# Recognition of a sheet surface on a nuclear transport factor 2 family protein

The surface covered by the binder was the face of a β-sheet and an adjoining loop, where aliphatic and aromatic side chains lay among polar and charged ones. It belonged to a nuclear transport factor 2 family protein from *Chryseolinea*.

Target sequence: MAMIIIVMSVTSCDKPTAAPQKDETVNAAEVGERNKAIVNQYIQASLVGDVATMEMFMAPNFKDHGPVKGDTTRRAAYLERTRKNWENVYGSMKYDRITALSHTEAEGPLKGDWVLEWGSLGVTYKNGRPPVSIKIHVVYKVIDGKITYASSYYNEADALKQQGYTFVPVEDKVKERVIN

Starting minibinder: MRPVRTIIIEDIEDDDDYIMSVVNFILRWYRDGYGDGYDIDYDKEKYYVDGKPVVKLIVYIEEK

Modelled complex:
Amino acid sequence: MAMIIIVMSVTSCDKPTAAPQKDETVNAAEVGERNKAIVNQYIQASLVGDVATMEMFMAPNFKDHGPVKGDTTRRAAYLERTRKNWENVYGSMKYDRITALSHTEAEGPLKGDWVLEWGSLGVTYKNGRPPVSIKIHVVYKVIDGKITYASSYYNEADALKQQGYTFVPVEDKVKERVIN
Amino acid sequence: MRPVRTIIIEDIEDDDDYIMSVVNFILRWYRDGYGDGYDIDYDKEKYYVDGKPVVKLIVYIEEK
């Protein structure tokens, strides 16, 4: 007895009105503006700890790189750390943007569409820690409307000094001798 | 020397410390991707927007 399985594929397609095809120069400018808007919405969500909205703009392979060499965090860990920090550490955040620009790399290790932006970031804390105010620069790689990579550039030592930290060398027992 | 990339940033403050922070950020970003075989240079072009002086920063990424 042979069983014949008929698979009917019913595609319900709400066809939008087709937009006119634009030349590559106009299309690139439109992509740049859309990417800046995507990054702005992601930033606004992060400034209030809205992890659900952040997640909507993050690609499945999202990776964040902090200001210290080797400081990388993948999507799931980044979202969880963000949630915990907003529950336990951060009081408020304020970002005063100075510049945002789009930039496209046609080839090479940085190939893709990027949003570069910078400004001043202010952070207050829940447990009476001093607030910080820092200059921060960030690059965002955007593919198909999702952020795939973010990298922050700021002086983390400055932020820690504002919180009352001081730094000593790991090796601090070296005595200078005068040898004649 | 021929730049590998040129990045133009318009309508910025003509302040040397601010400009150097932007230039250094771009250099670090490129070196994170391409390695330490790159360097950076830049030009400033002063102009006016609505009667206010601003700078067009032209950043050049170059092979060492």

All structures and binding effects described here were predicted by computation, and none was measured.

The 64-residue binder laid its first strand and first helix across this surface, from the target's Ile98 and Trp118 to the loop bearing Pro109 and Leu110. Every residue mentioned with a number above 64 belongs to the target, and the rest belong to the binder. Each mutant was made from the running best and compared with it.

## 1. Leucine in place of Trp29

Trp29, on the binder's helix, lay against the target's His103, Leu110, Trp114, Leu116 and Val139. The mutant came out far behind the starting design in the prediction. It could not be placed reliably on the target, perhaps because leucine was too small to span the patch that the indole had covered.

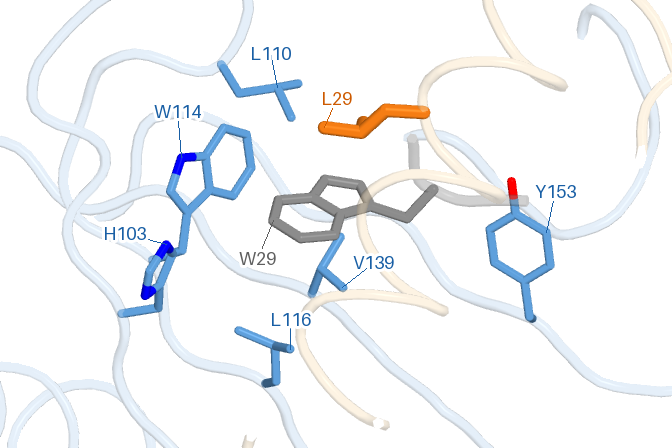
Leucine in place of Trp29 near Leu110, Trp114 and Leu116, with the old side chain gray, the new one orange and target residues blue. In every panel, a dashed line is a polar contact in that particular model; the discussion ignores those that don't recur across predictions.

## 2. Phenylalanine in place of Ile9, methionine in place of Tyr34

Ile9, on the strand, touched the target's Leu101 and Trp118. Tyr34, on the helix, rested against Pro109 and Leu110 and hydrogen-bonded to Glu105 and the Glu107 backbone. The prediction put this pair far behind. The binder shifted, leaving Phe9 on His103 and Met34 on Pro109 alone. Losing the tyrosine's hydrogen bonds may have mattered, but neither substitution was tested separately.

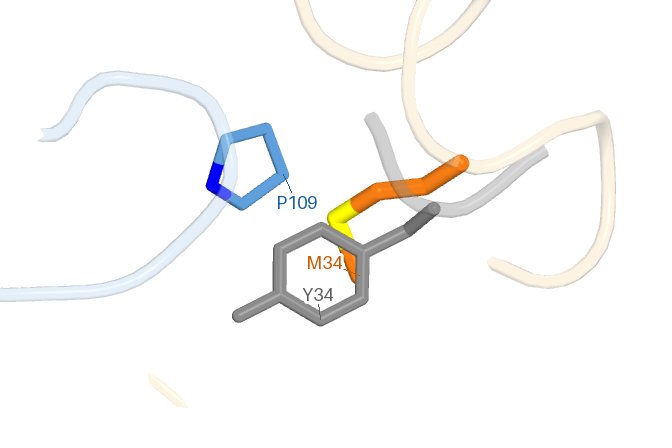
Methionine in place of Tyr34 beside the target's Pro109, with the old binder overlaid on the new pose.

## 3. Phenylalanine in place of Tyr18

Tyr18, on the helix, contacted the target's Ile98 and Trp118 and hydrogen-bonded to the latter. Removing its hydroxyl left the mutant far behind in the prediction. The ring kept both neighbors but lost the bond, suggesting that a polar group was useful here.

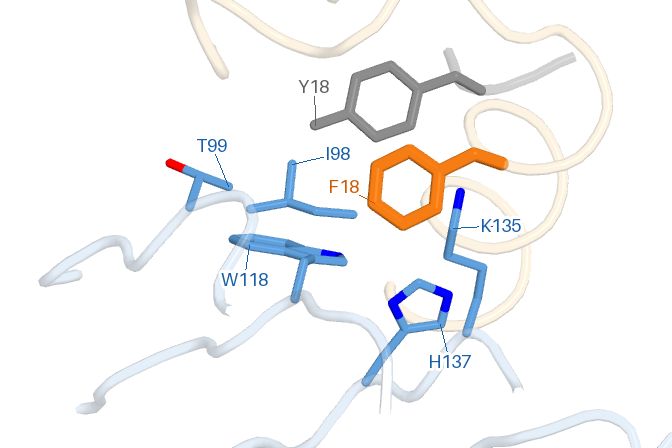
Phenylalanine in place of Tyr18 near the target's Ile98 and Trp118.

## 4. Phenylalanine in place of Ile7

Ile7, on the strand, touched the target's His103. This mutant came out ahead in the prediction and became the running best. Phe7 reached Leu101 as well as His103, and its broad ring probably covered the sheet better. Elsewhere, Ile26 gained contact with Trp118, while Tyr18 lost its hydrogen bond to that residue, so the bond was apparently dispensable in this setting.

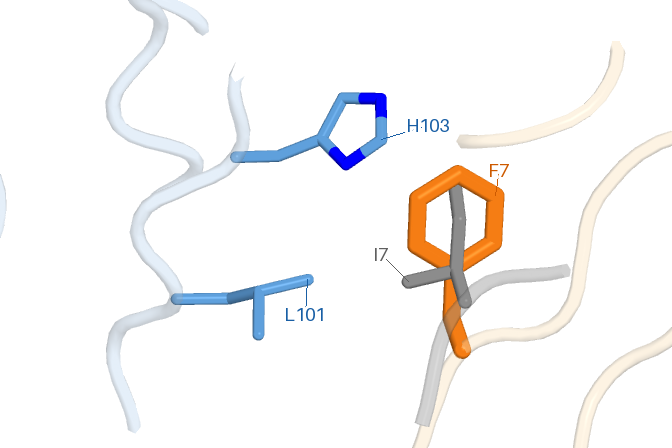
Phenylalanine in place of Ile7 beside the target's Leu101 and His103.

## 5. Tryptophan in place of Phe25

From the middle of the helix, Phe25 met the target's Leu116, Trp118, His137, Val138, Val139 and Tyr153. With tryptophan, the design fell far behind in the prediction. Contacts with Leu116 and Val138 disappeared, as though the larger ring could not settle as deeply.

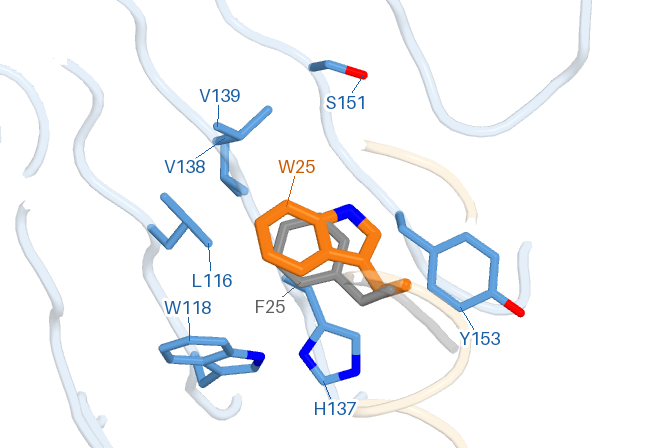
Tryptophan in place of Phe25 among the target's Leu116, Trp118, His137 and Tyr153.

## 6. Tyrosine in place of Phe25

This substitution added a hydroxyl to the same ring, in its largely nonpolar seat. The mutant came out behind in the prediction. Tyr25 retained Trp118, His137 and Tyr153 but lost the target's Leu116, Val138 and Val139, whose side chains presumably offered the hydroxyl no partner.

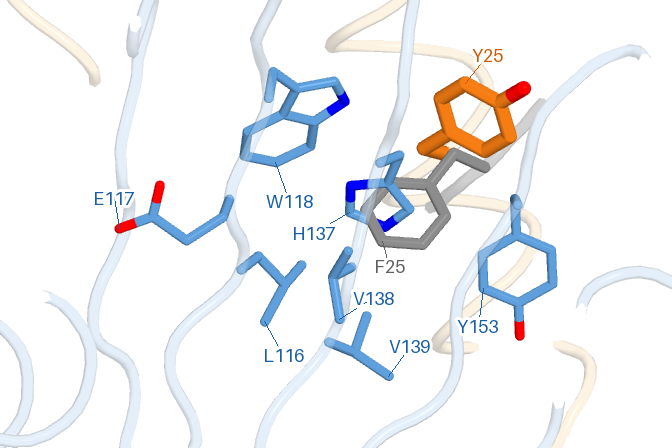
Tyrosine in place of Phe25 among the target's Leu116, Trp118, Val139 and Tyr153.

## 7. Valine in place of Thr6, phenylalanine in place of Gly33

Thr6, on the strand, had no lasting target contact, and Gly33, on the helix, only grazed Pro109 and Leu110. In the prediction, the pair finished far behind. No dependable binding arrangement emerged. A bulky ring may have crowded the target's loop, although an effect of Val6 could not be excluded.

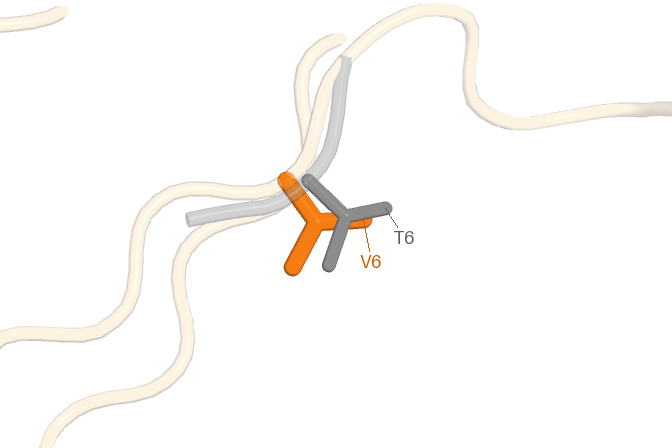
Valine in place of Thr6, overlaid on the earlier pose, with no target residue near enough to draw.

## 8. Phenylalanine in place of Tyr18, with Phe7 present

In the running best, Tyr18 now lay against the target's Ile98 and Lys135. Phenylalanine came out behind in the prediction here too. It touched Ile98 and Trp118, and Asp32 gained a hydrogen bond to Tyr153. Since Tyr18 had no hydrogen bond to the target left to lose, its hydroxyl may simply have suited the polar surroundings of Lys135.

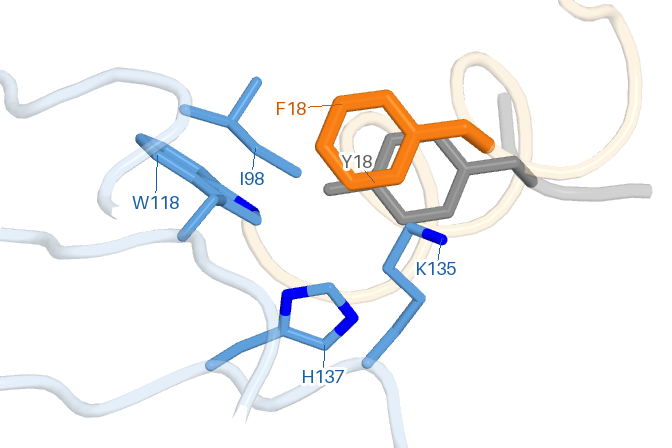
Phenylalanine in place of Tyr18 near the target's Ile98, Trp118 and Lys135.

## 9. Alanine in place of Gly33

Gly33 sat just within reach of the target's Pro109 and Leu110. Adding a methyl group put the design behind in the prediction. Ala33 contacted Leu110, but Trp29 and Tyr34 no longer packed against Glu105. Glycine probably allowed a close approach to the loop that even alanine disturbed.

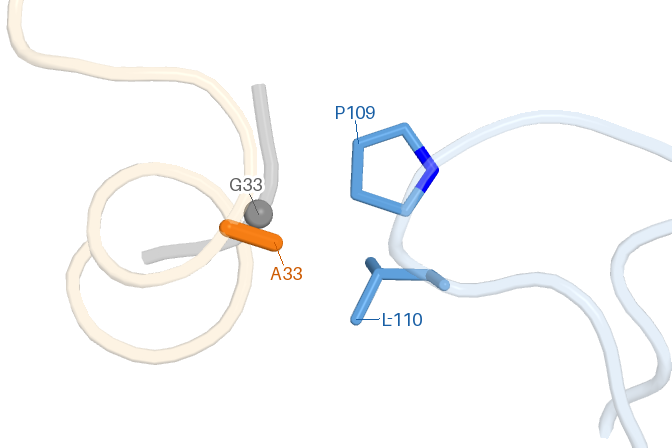
Alanine in place of Gly33 beside the target's Pro109 and Leu110.

## 10. Lysine in place of Val22, leucine in place of Arg28

On the helix, Val22 touched the target's Trp118, and Arg28 touched Tyr153. The mutant came out about level in the prediction and was not carried forward. Both contacts survived, possibly because each new side chain still offered a hydrocarbon surface to the ring. Lys22 also reached Thr99, and Glu13 formed a salt bridge with Arg97, without net benefit.

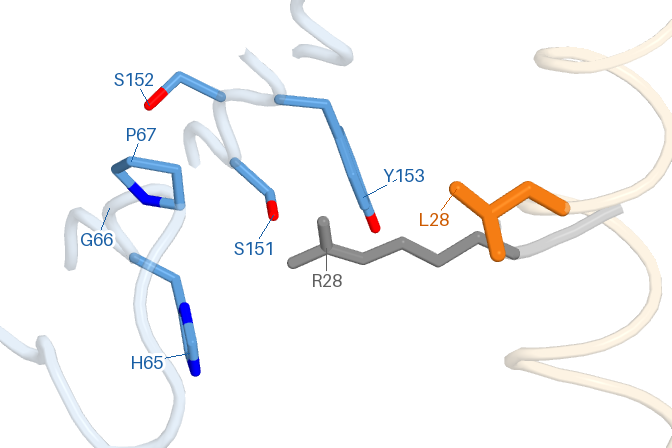
Leucine in place of Arg28 near the target's Pro67 and Tyr153.

## 11. Histidine in place of Tyr18, tyrosine in place of Ser21

Tyr18 contacted the target's Ile98 and Lys135, while Ser21, a helical turn away, only brushed His137 and Tyr153. The prediction placed this mutant ahead, and both substitutions joined Phe7 in the running best. His18 kept Ile98 and hydrogen-bonded to Thr99. Tyr21 lay against Trp118, Lys135 and His137 and hydrogen-bonded to the backbone of Ile136 and His137. It plausibly filled space that serine had left empty, but the gain could not be assigned to either substitution alone.

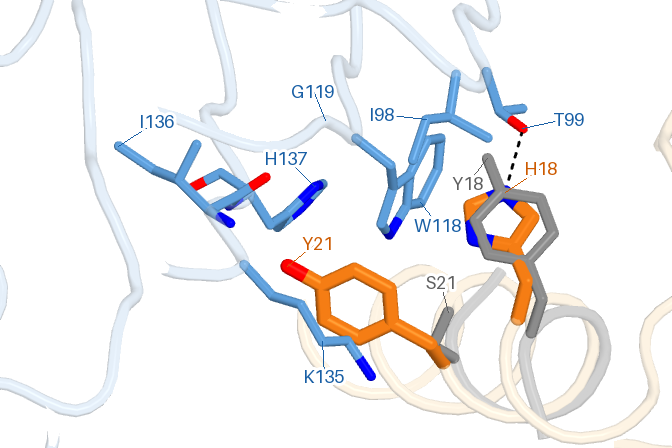
Histidine in place of Tyr18 and tyrosine in place of Ser21 near the target's Thr99, Trp118 and His137, with the old binder overlaid on the new pose.

## 12. Glutamate in place of His18, alanine in place of Gly33

His18 touched the target's Ile98 and bonded to Thr99, and Gly33 skimmed the loop. Together the substitutions came out behind in the prediction. Glu18 traded the histidine's contacts for a salt bridge with Lys135, and Ala33 met Leu110, as in mutant 9. Either change could have contributed.

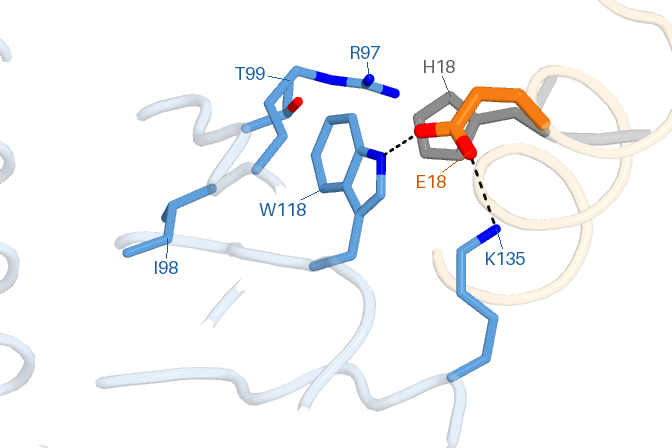
Glutamate in place of His18 near the target's Ile98, Thr99 and Lys135.

## 13. Lysine in place of Pro3, valine in place of Lys44

Neither Pro3, in a loop, nor Lys44, on the second strand, made a persistent target contact. This mutant landed far behind in the prediction. Lys3 formed a salt bridge with Glu107, while Tyr21 lost its bond to the His137 backbone and Ile26 lost Leu101. These contacts did not readily explain so large a setback.

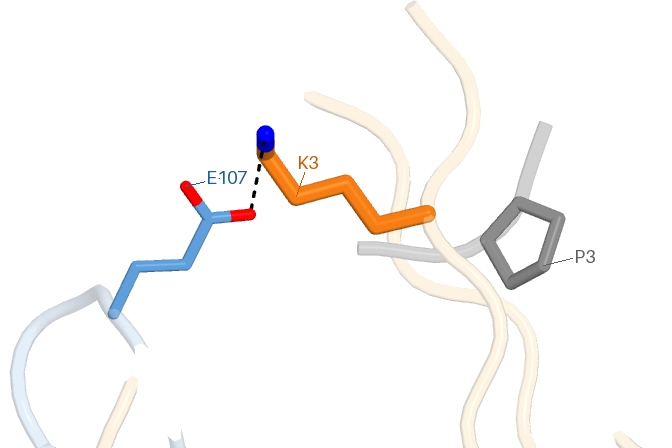
Lysine in place of Pro3 beside the target's Glu107, with the old binder overlaid on the new pose.

## 14. Glutamate in place of His18

His18, the partner of the target's Ile98 and Thr99, was now replaced alone. The design came out behind in the prediction. Glu18 again paired with Lys135, and that salt bridge apparently did not make up for the ring's packing and hydrogen bond.

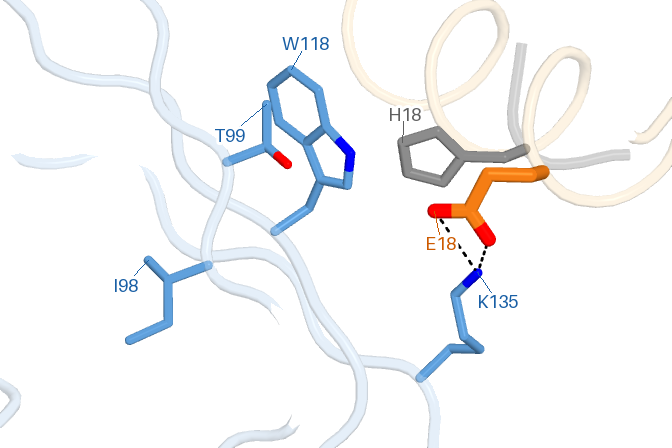
Glutamate in place of His18 among the target's Ile98, Thr99, Trp118 and Lys135.

## 15. Phenylalanine in place of Ile26

Ile26, on the helix, rested on the target's Leu101 and Trp118. The prediction left the mutant far behind. Phe26 additionally reached Leu116, but the binder shifted: Phe7 and Ile9 lost Leu101, and His18 lost its bond to Thr99. The ring seemed to act as a wedge.

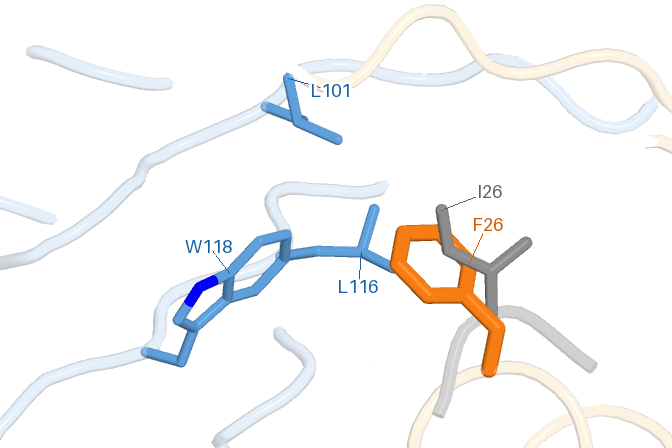
Phenylalanine in place of Ile26 beside the target's Leu101, Leu116 and Trp118.

## 16. Leucine in place of Val22, phenylalanine in place of Arg28

Val22 now touched the target's Thr99 and Trp118, and Arg28 still lay on Tyr153. This pair came out far behind in the prediction. Leu22 kept Trp118, adding a backbone hydrogen bond to it, and Phe28 kept Tyr153. However, the His18 bond to Thr99 and the Ile26 contact with Leu101 disappeared. Either new shape may have disturbed the seating of the helix.

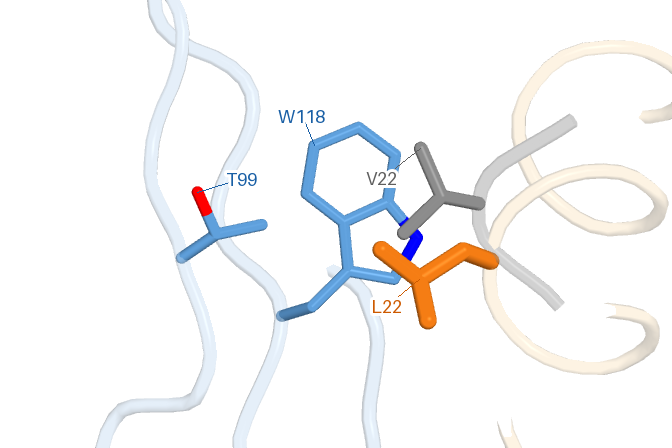
Leucine in place of Val22 beside the target's Thr99 and Trp118.

## 17. Tyrosine in place of Asp32

Asp32, on the helix, made only glancing contact with the target's Tyr153. The mutant finished about level in the prediction and was not kept. Tyr32 scarcely reached Leu110, suggesting a peripheral position. New salt bridges from Glu13 and Asp15 to Arg97 brought no evident advantage.

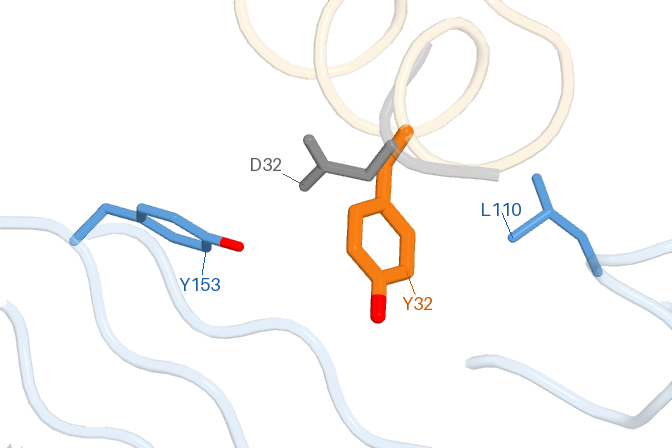
Tyrosine in place of Asp32 near the target's Leu110 and Tyr153.

## What the target wants from a binder

The best design overall was mutant 11, carrying Phe7, His18 and Tyr21. It came out far ahead of the start in the prediction, with a confidently modelled interface.

Final sequence: MRPVRTFIIEDIEDDDDHIMYVVNFILRWYRDGYGDGYDIDYDKEKYYVDGKPVVKLIVYIEEK

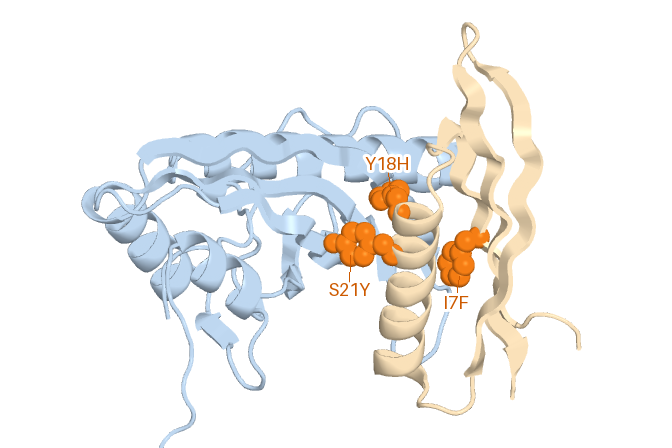
The final complex, with the target pale blue, the binder pale orange and side chains that differ from the start as orange spheres.

The predictions favored a closely fitted nonpolar center: phenylalanine at binder position 7 over the target's Leu101 and His103, phenylalanine at 25 against Trp118, His137 and Tyr153, isoleucine at 26, and tryptophan at 29 across Leu110, Trp114 and Leu116. Toward the ends of the helix, they favored rings that also formed hydrogen bonds, with His18 and Tyr21 together at one end and Tyr34, changed only in a double mutant, at the other. Glycine was preferred at 33, next to the target's loop.

They disfavored larger side chains at 25, 26 and 33, leucine at 29, and phenylalanine or glutamate at 18. No mutant that added salt bridges came out ahead, so good fit and well-placed hydrogen bonds appeared to count for more on this surface than extra charge pairs.